User: Here is the target, a VOC family protein from Pseudomonadota: MTPVNALSHVSVGTNDFPSAKRFYDAVLGALEIRCVMEFDEGAGYGREFPEFWVQLPFDGAAANPGNGVHVCFNALSQAQVNAFHKTAIEMGAEDEGKPGFRTEYTENYYAAFVRDLDGHKIEAMCFVKKG

And here is the starting nanobody: QVQLQESGGGLVQAGGSLRLSCAASEHIENLLLTGWFRQAPGKEREFVAAINKSSGKTYYADSVKGRFTISRDNAKRTQYLQMSSLKPEDTAVYYCAALVRLPDVGPNGLAFYWGQGTQVTVSS

Predicted starting complex, target first:
Amino acid sequence: MTPVNALSHVSVGTNDFPSAKRFYDAVLGALEIRCVMEFDEGAGYGREFPEFWVQLPFDGAAANPGNGVHVCFNALSQAQVNAFHKTAIEMGAEDEGKPGFRTEYTENYYAAFVRDLDGHKIEAMCFVKKG
Amino acid sequence: QVQLQESGGGLVQAGGSLRLSCAASEHIENLLLTGWFRQAPGKEREFVAAINKSSGKTYYADSVKGRFTISRDNAKRTQYLQMSSLKPEDTAVYYCAALVRLPDVGPNGLAFYWGQGTQVTVSS
């Protein structure tokens, strides 16, 4: 078997798994990214493969965001980026960048940023097709 | 080192049934879930079914619900995928998988162990 994607999965920690599960079900659901499978205090999300995991740290210690770390999800449209941000804010995320073009990155880059309930920085983005 | 070996694949007519098996070569420490993924030519690997080791709760992709059943015999370290009402769209290489906790990697350490795959071909 030859993997197509360079990354297999990414995992972030939470100390309140039920709240994190509700958050990610709704927020990633706006991107058509679903909970593919879960174990007792962890859930894996993807469209076809569980690429993003949220879970209780196995050592029981506090989950912490890493300085300079963020996870970026591919959205299928501007509407999904907008819905990602709106849903996240409604569920208590911290706003880190409203939906909009990021021409300082590149011309077509449309994105939104939040911090989740555990302080993890997450982004949704799409490239807007040129006419 | 844990190795997973699939068996039971083959050629079957549409509407038919197959039972896939997957045996682990030894006990798997920190096992969370076992399951099946599949990959058709030119497509991404996709989730098929999983079973939680401790609770026995099962998960299925929408495309196979009602047609496939996953089960596990813990004593034999073997999991099974009973496939019924097979369609040409089910044609793929089916991979057995085990999701394990890796405490040495860190508090969030996870890994999949993968089998080598078994071909299922459903003719119309």

Where do they meet?

Reply: The nanobody covers the target's C35 to F39 strand, W53 and Q55 on another strand, and loop residues including D40, F49, P50 and F58. It uses both its CDR loops and its framework. Numbering is sequential along each chain, not by an antibody scheme. Every structure and binding effect here is a computed prediction, not a measurement.

User: The first step makes S54->N in the binder's CDR2, with P103->T and N108->F in CDR3. What happens?

Reply: Together they are predicted to stabilize the complex, and all three carry forward. F108 keeps the backbone hydrogen bond to target Q55, while its ring reaches target S11, V12, G13 and P57. T103 rests against target F58, where proline had no steady contact, and binder R101 gains a hydrogen bond to Q55. N54, however, loses serine's bond to target D40. The broader CDR3 contact may explain the gain, but no substitution can be credited alone.

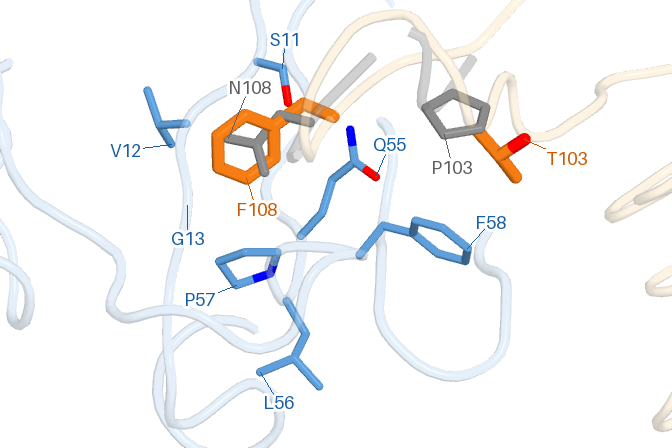
N108->F and P103->T near target S11 to G13 and Q55 to F58, with old side chains gray, new ones orange and target residues blue. Dashes in these pictures mark polar contacts in a single prediction; only those that persist from model to model count as bonds in the text.

User: What about L32->W in CDR1, with N52->M and Y59->R in CDR2?

Reply: This set is predicted to destabilize the complex severely, so it is dropped. Binder L32 lay against target F39, Y59 against M37 and E38, and N52 only grazed E38 to D40. The variant has no reliable pose, so its contacts cannot reveal the cause.

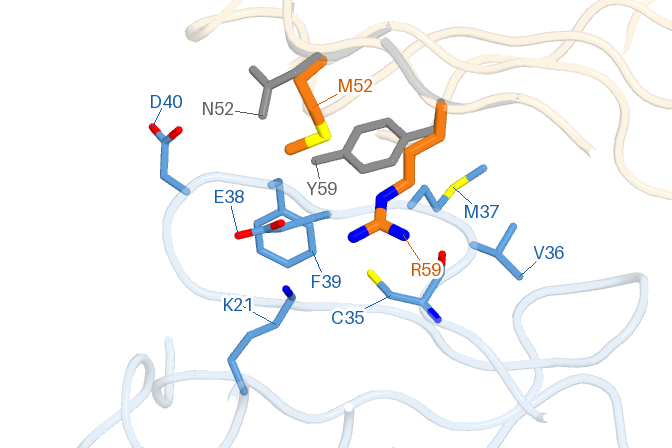
Y59->R and N52->M, overlaid on the earlier pose near target K21 and C35 to D40.

User: And P107->G by itself, in CDR3?

Reply: It is predicted to destabilize the complex greatly, and proline stays. Binder P107 sits against target P57 and forms a backbone-to-backbone hydrogen bond with F58, whereas glycine only brushes F58. Losing the rigid ring plausibly loosens the loop in this setting.

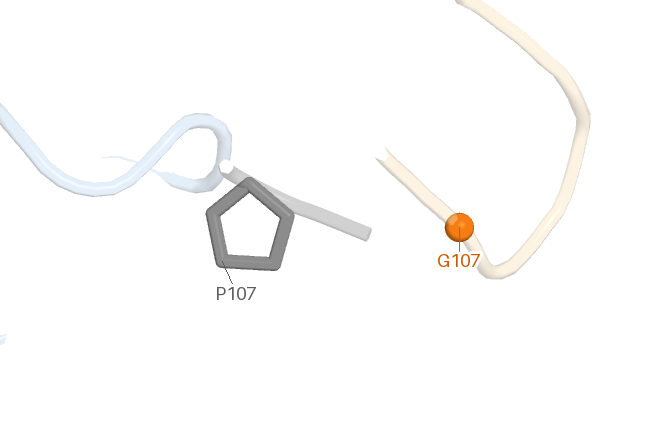
P107->G, with the old binder overlaid on the new pose and no target residue near enough to draw.

User: Suppose P107->G comes with L33->S in CDR1 and F108->N.

Reply: That combination is predicted to stabilize the complex and becomes the best design so far. G107 still only brushes target F58. N108 gives up the ring's contacts but keeps the backbone bond to target Q55 and adds a hydrogen bond to F58's backbone, perhaps replacing the one lost at 107. S33 has little of leucine's contact with target M37 to F39, and binder Y59 shifts from M37 toward C35 and V36. Glycine's effect evidently depends on its company, though the two partners' roles cannot be separated.

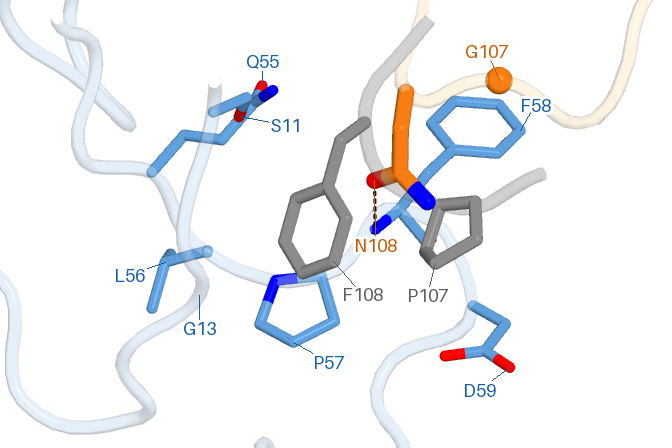
F108->N and P107->G near target S11, G13 and Q55 to D59.

User: What does N52->S do?

Reply: The shorter side chain is predicted to stabilize the complex, and it joins the best design so far. Asparagine merely skimmed target E38 to D40, while serine hydrogen-bonds to the backbone of E38. Its small hydroxyl group seems well placed for the exposed edge of that strand.

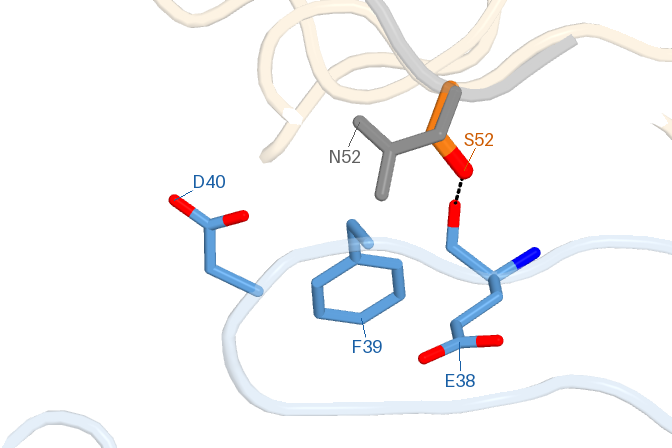
N52->S beside target E38, F39 and D40.

User: How about L32->M, with L99->I and G107->M in CDR3?

Reply: These are predicted to destabilize the complex sharply and are not kept. Both binder leucines touched target F39, and L99 also touched W53, while G107 made little contact. Changing side-chain shape could disturb the fit against those rings, but without a dependable pose that is a guess.

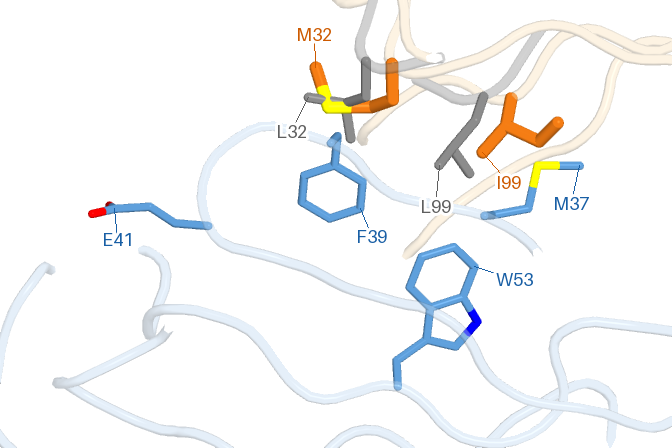
L99->I and L32->M near target M37, F39, E41 and W53.

User: What if S33->N is combined with two reversions, N54->S and T103->P?

Reply: The trio is predicted to destabilize the complex badly and is discarded. N33 touches target M37 and bonds to the E38 backbone, while binder S52 loses its own bond there, so the two may compete. S54 keeps a hydrogen bond to target D40 but lacks the close contact N54 has by now. P103 gives up threonine's contact with target F58. Any of these could contribute.

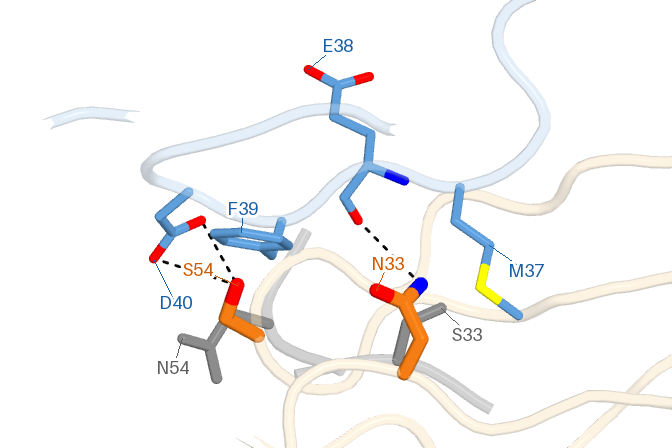
S33->N and N54->S beside target M37 to D40.

User: And S52->I alone?

Reply: Isoleucine is predicted to destabilize the complex by a wide margin, so serine remains. It lies against target E38 and F39, but its side chain cannot hydrogen-bond. Binder S33 picks up the E38 backbone, yet N54 loses its bond to target D40, and framework F47 loses its backbone bond to target E48. The bulk appears to shift the binder beyond this one position.

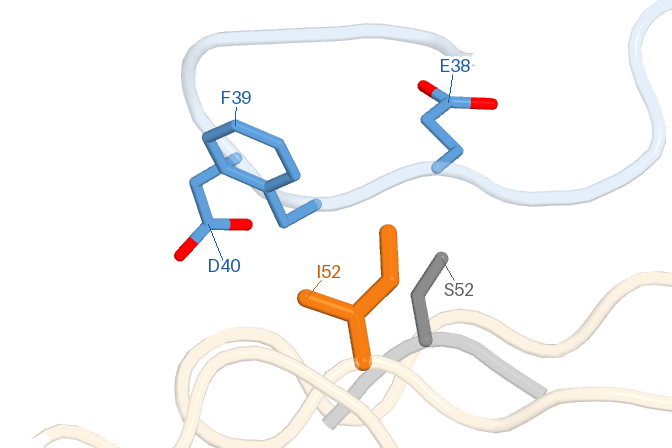
S52->I next to target E38, F39 and D40.

User: What comes of L99->M?

Reply: Although conservative, it is predicted to destabilize the complex strongly and is set aside. Methionine keeps leucine's contacts with target F39 and W53 and adds M37, while binder F112 loses target P50. The contacts do not clearly explain so large an effect, though a longer, more flexible chain may fit less snugly.

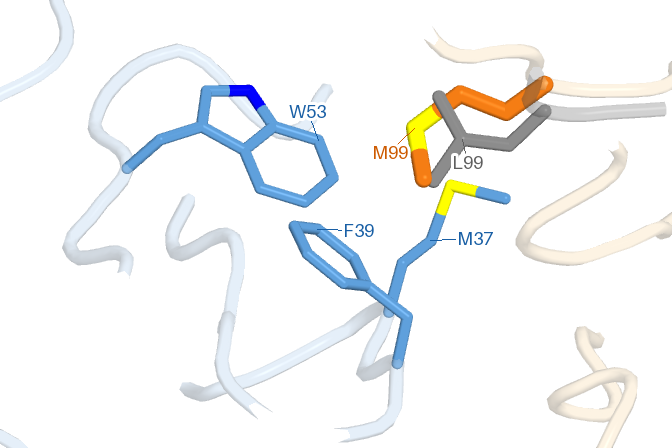
L99->M among target M37, F39 and W53.

User: What about Y59->R, with R101->Y and G106->H in CDR3?

Reply: They are predicted to destabilize the complex heavily, and none is retained. R59 still touches target C35 and V36 and trades tyrosine's hydrogen bond to E38 for a salt bridge, but it brings positive charge near target K21. Y101 keeps contact with target F58 while losing arginine's salt bridge to E41 and hydrogen bond to Q55. H106 finds no steady partner, where glycine grazed F58. Binder S52 and N108 also lose their hydrogen bonds, so the new salt bridge seems poor compensation.

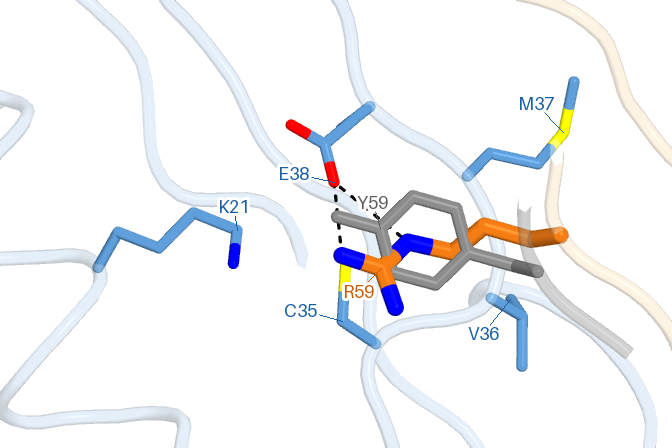
Y59->R near target K21 and C35 to E38.

User: How does S52->P fare?

Reply: Proline is predicted to destabilize the complex greatly, leaving S52 in place. It touches target E38 but cannot donate a hydrogen bond, and binder Y59 loses contact with target V36. Since serine does better than asparagine, isoleucine or proline, this spot seems to need both small size and a well-placed donor.

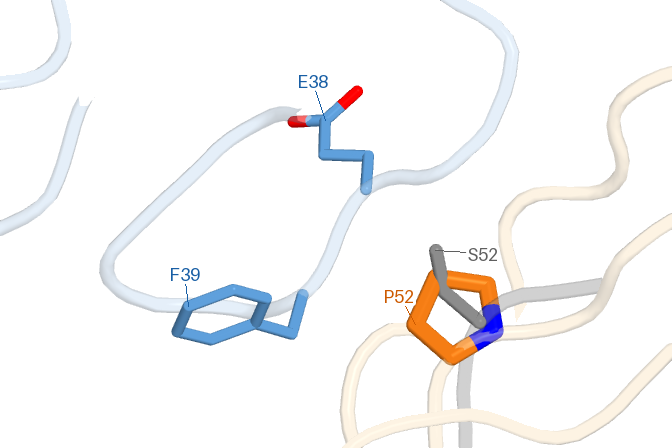
S52->P beside target E38 and F39.

User: And N54->Y and K57->N in CDR2, plus N108->L?

Reply: The three are predicted to destabilize the complex markedly and are left behind. Y54 loses the hydrogen bond to target D40 and hardly reaches it. N57 has only a hydrogen bond to target E38, where lysine formed a salt bridge. L108 loses the bonds to target Q55 and F58. Polar anchors weaken in both loops, so the blame cannot be assigned to one.

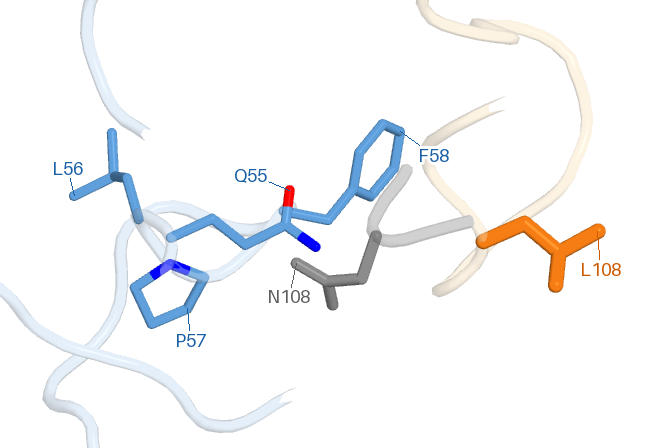
N108->L near target Q55 to F58.

User: What does Y59->D do alone?

Reply: It is predicted to destabilize the complex severely, so tyrosine stays. Aspartate bonds to the backbone of target E38, but puts negative charge beside that glutamate and loses the ring's contacts with C35 and V36. Binder S52 also loses its bond to E38. Repulsion and lost packing are both likely causes.

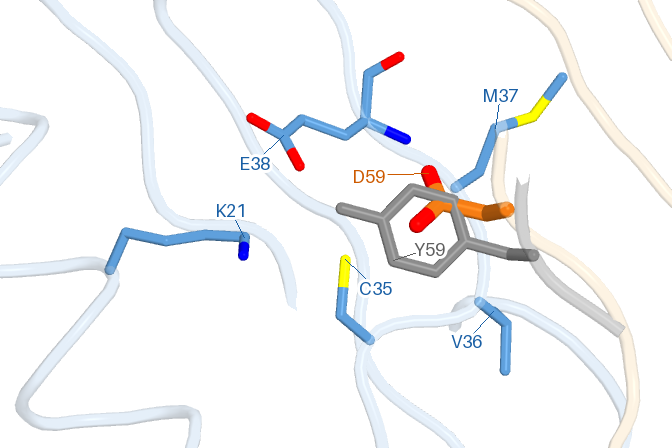
Y59->D near target K21 and C35 to E38.

User: What about L32->W, K57->Y and N108->S?

Reply: This group is predicted to destabilize the complex drastically and is not adopted. It alters the binder's contact with target F39, removes the charge paired with E38, and replaces the residue bonded to Q55 and F58. No trustworthy pose emerges to show which matters most.

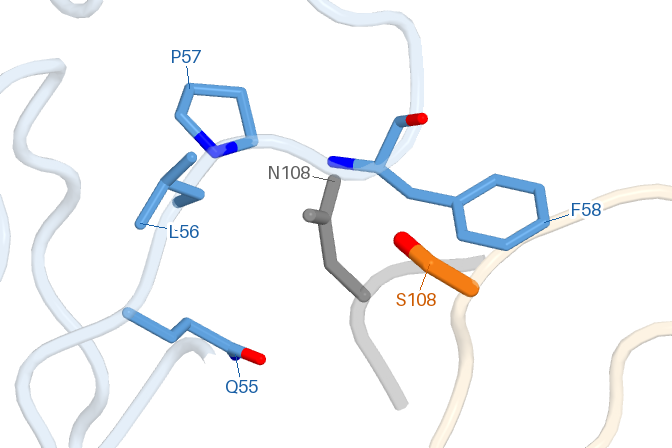
N108->S, overlaid on the earlier pose near target Q55 to F58.

User: And K57->R, with T103->S and F112->N in CDR3?

Reply: These are predicted to destabilize the complex greatly, and the best design so far stands. Arginine keeps the charge that paired with target E38, and serine drops a methyl group from the residue touching target F58. Asparagine replaces a ring nestled against target M37, F49 and P50. That looks the most disruptive change, but it is not isolated and the pose is uncertain.

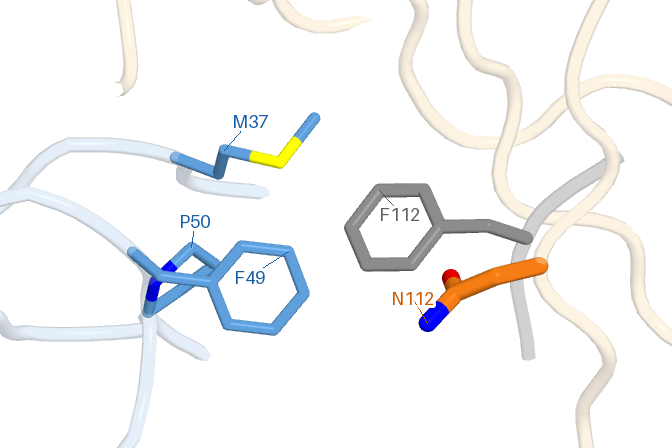
F112->N, overlaid on the earlier pose near target M37, F49 and P50.

User: Which design is best overall?

Reply: The one reached with N52->S: QVQLQESGGGLVQAGGSLRLSCAASEHIENLLSTGWFRQAPGKEREFVAAISKNSGKTYYADSVKGRFTISRDNAKRTQYLQMSSLKPEDTAVYYCAALVRLTDVGGNGLAFYWGQGTQVTVSS

It differs from the start by L33->S, N52->S, S54->N, P103->T and P107->G, with position 108 back to asparagine. These changes are predicted to stabilize the complex greatly, and the modelled interface is confident.

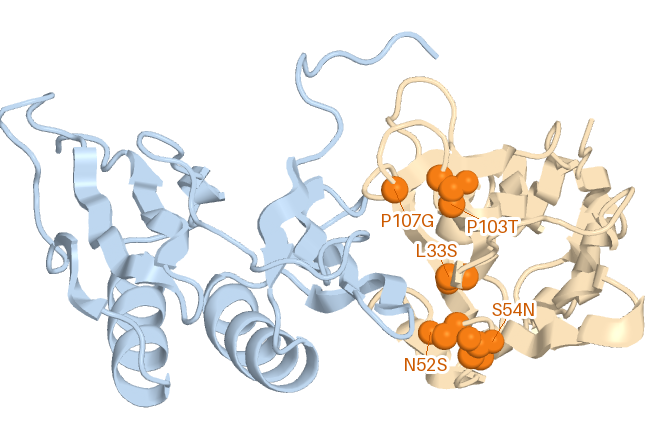
The whole final complex, with the target pale blue, the binder pale orange and side chains that differ from the start as orange spheres.

User: So what does this target want from a binder?

Reply: The predictions favor hydrophobic cover with precisely placed polar groups around it. Binder L32, L99 and L110 cover target F39, the latter two also touching W53, while binder F37, F112 and W114 gather on target F49. Binder F47 bonds to the target's E48 backbone. Of these, only position 99 is changed alone, and leucine is preferred over methionine.

Along the target's strand, the clearest preferences are a small hydrogen-bond donor at binder 52 and tyrosine at 59. With less direct evidence, the predictions favor binder K57 and R101 opposite target E38 and E41, N54 at D40, and T103 and N108 at F58.

They argue against bulk or proline at 52, negative charge at 59, and glycine at 107 without its accompanying substitutions. Changes at 32 and 112 also warrant caution, though they appear only in combinations.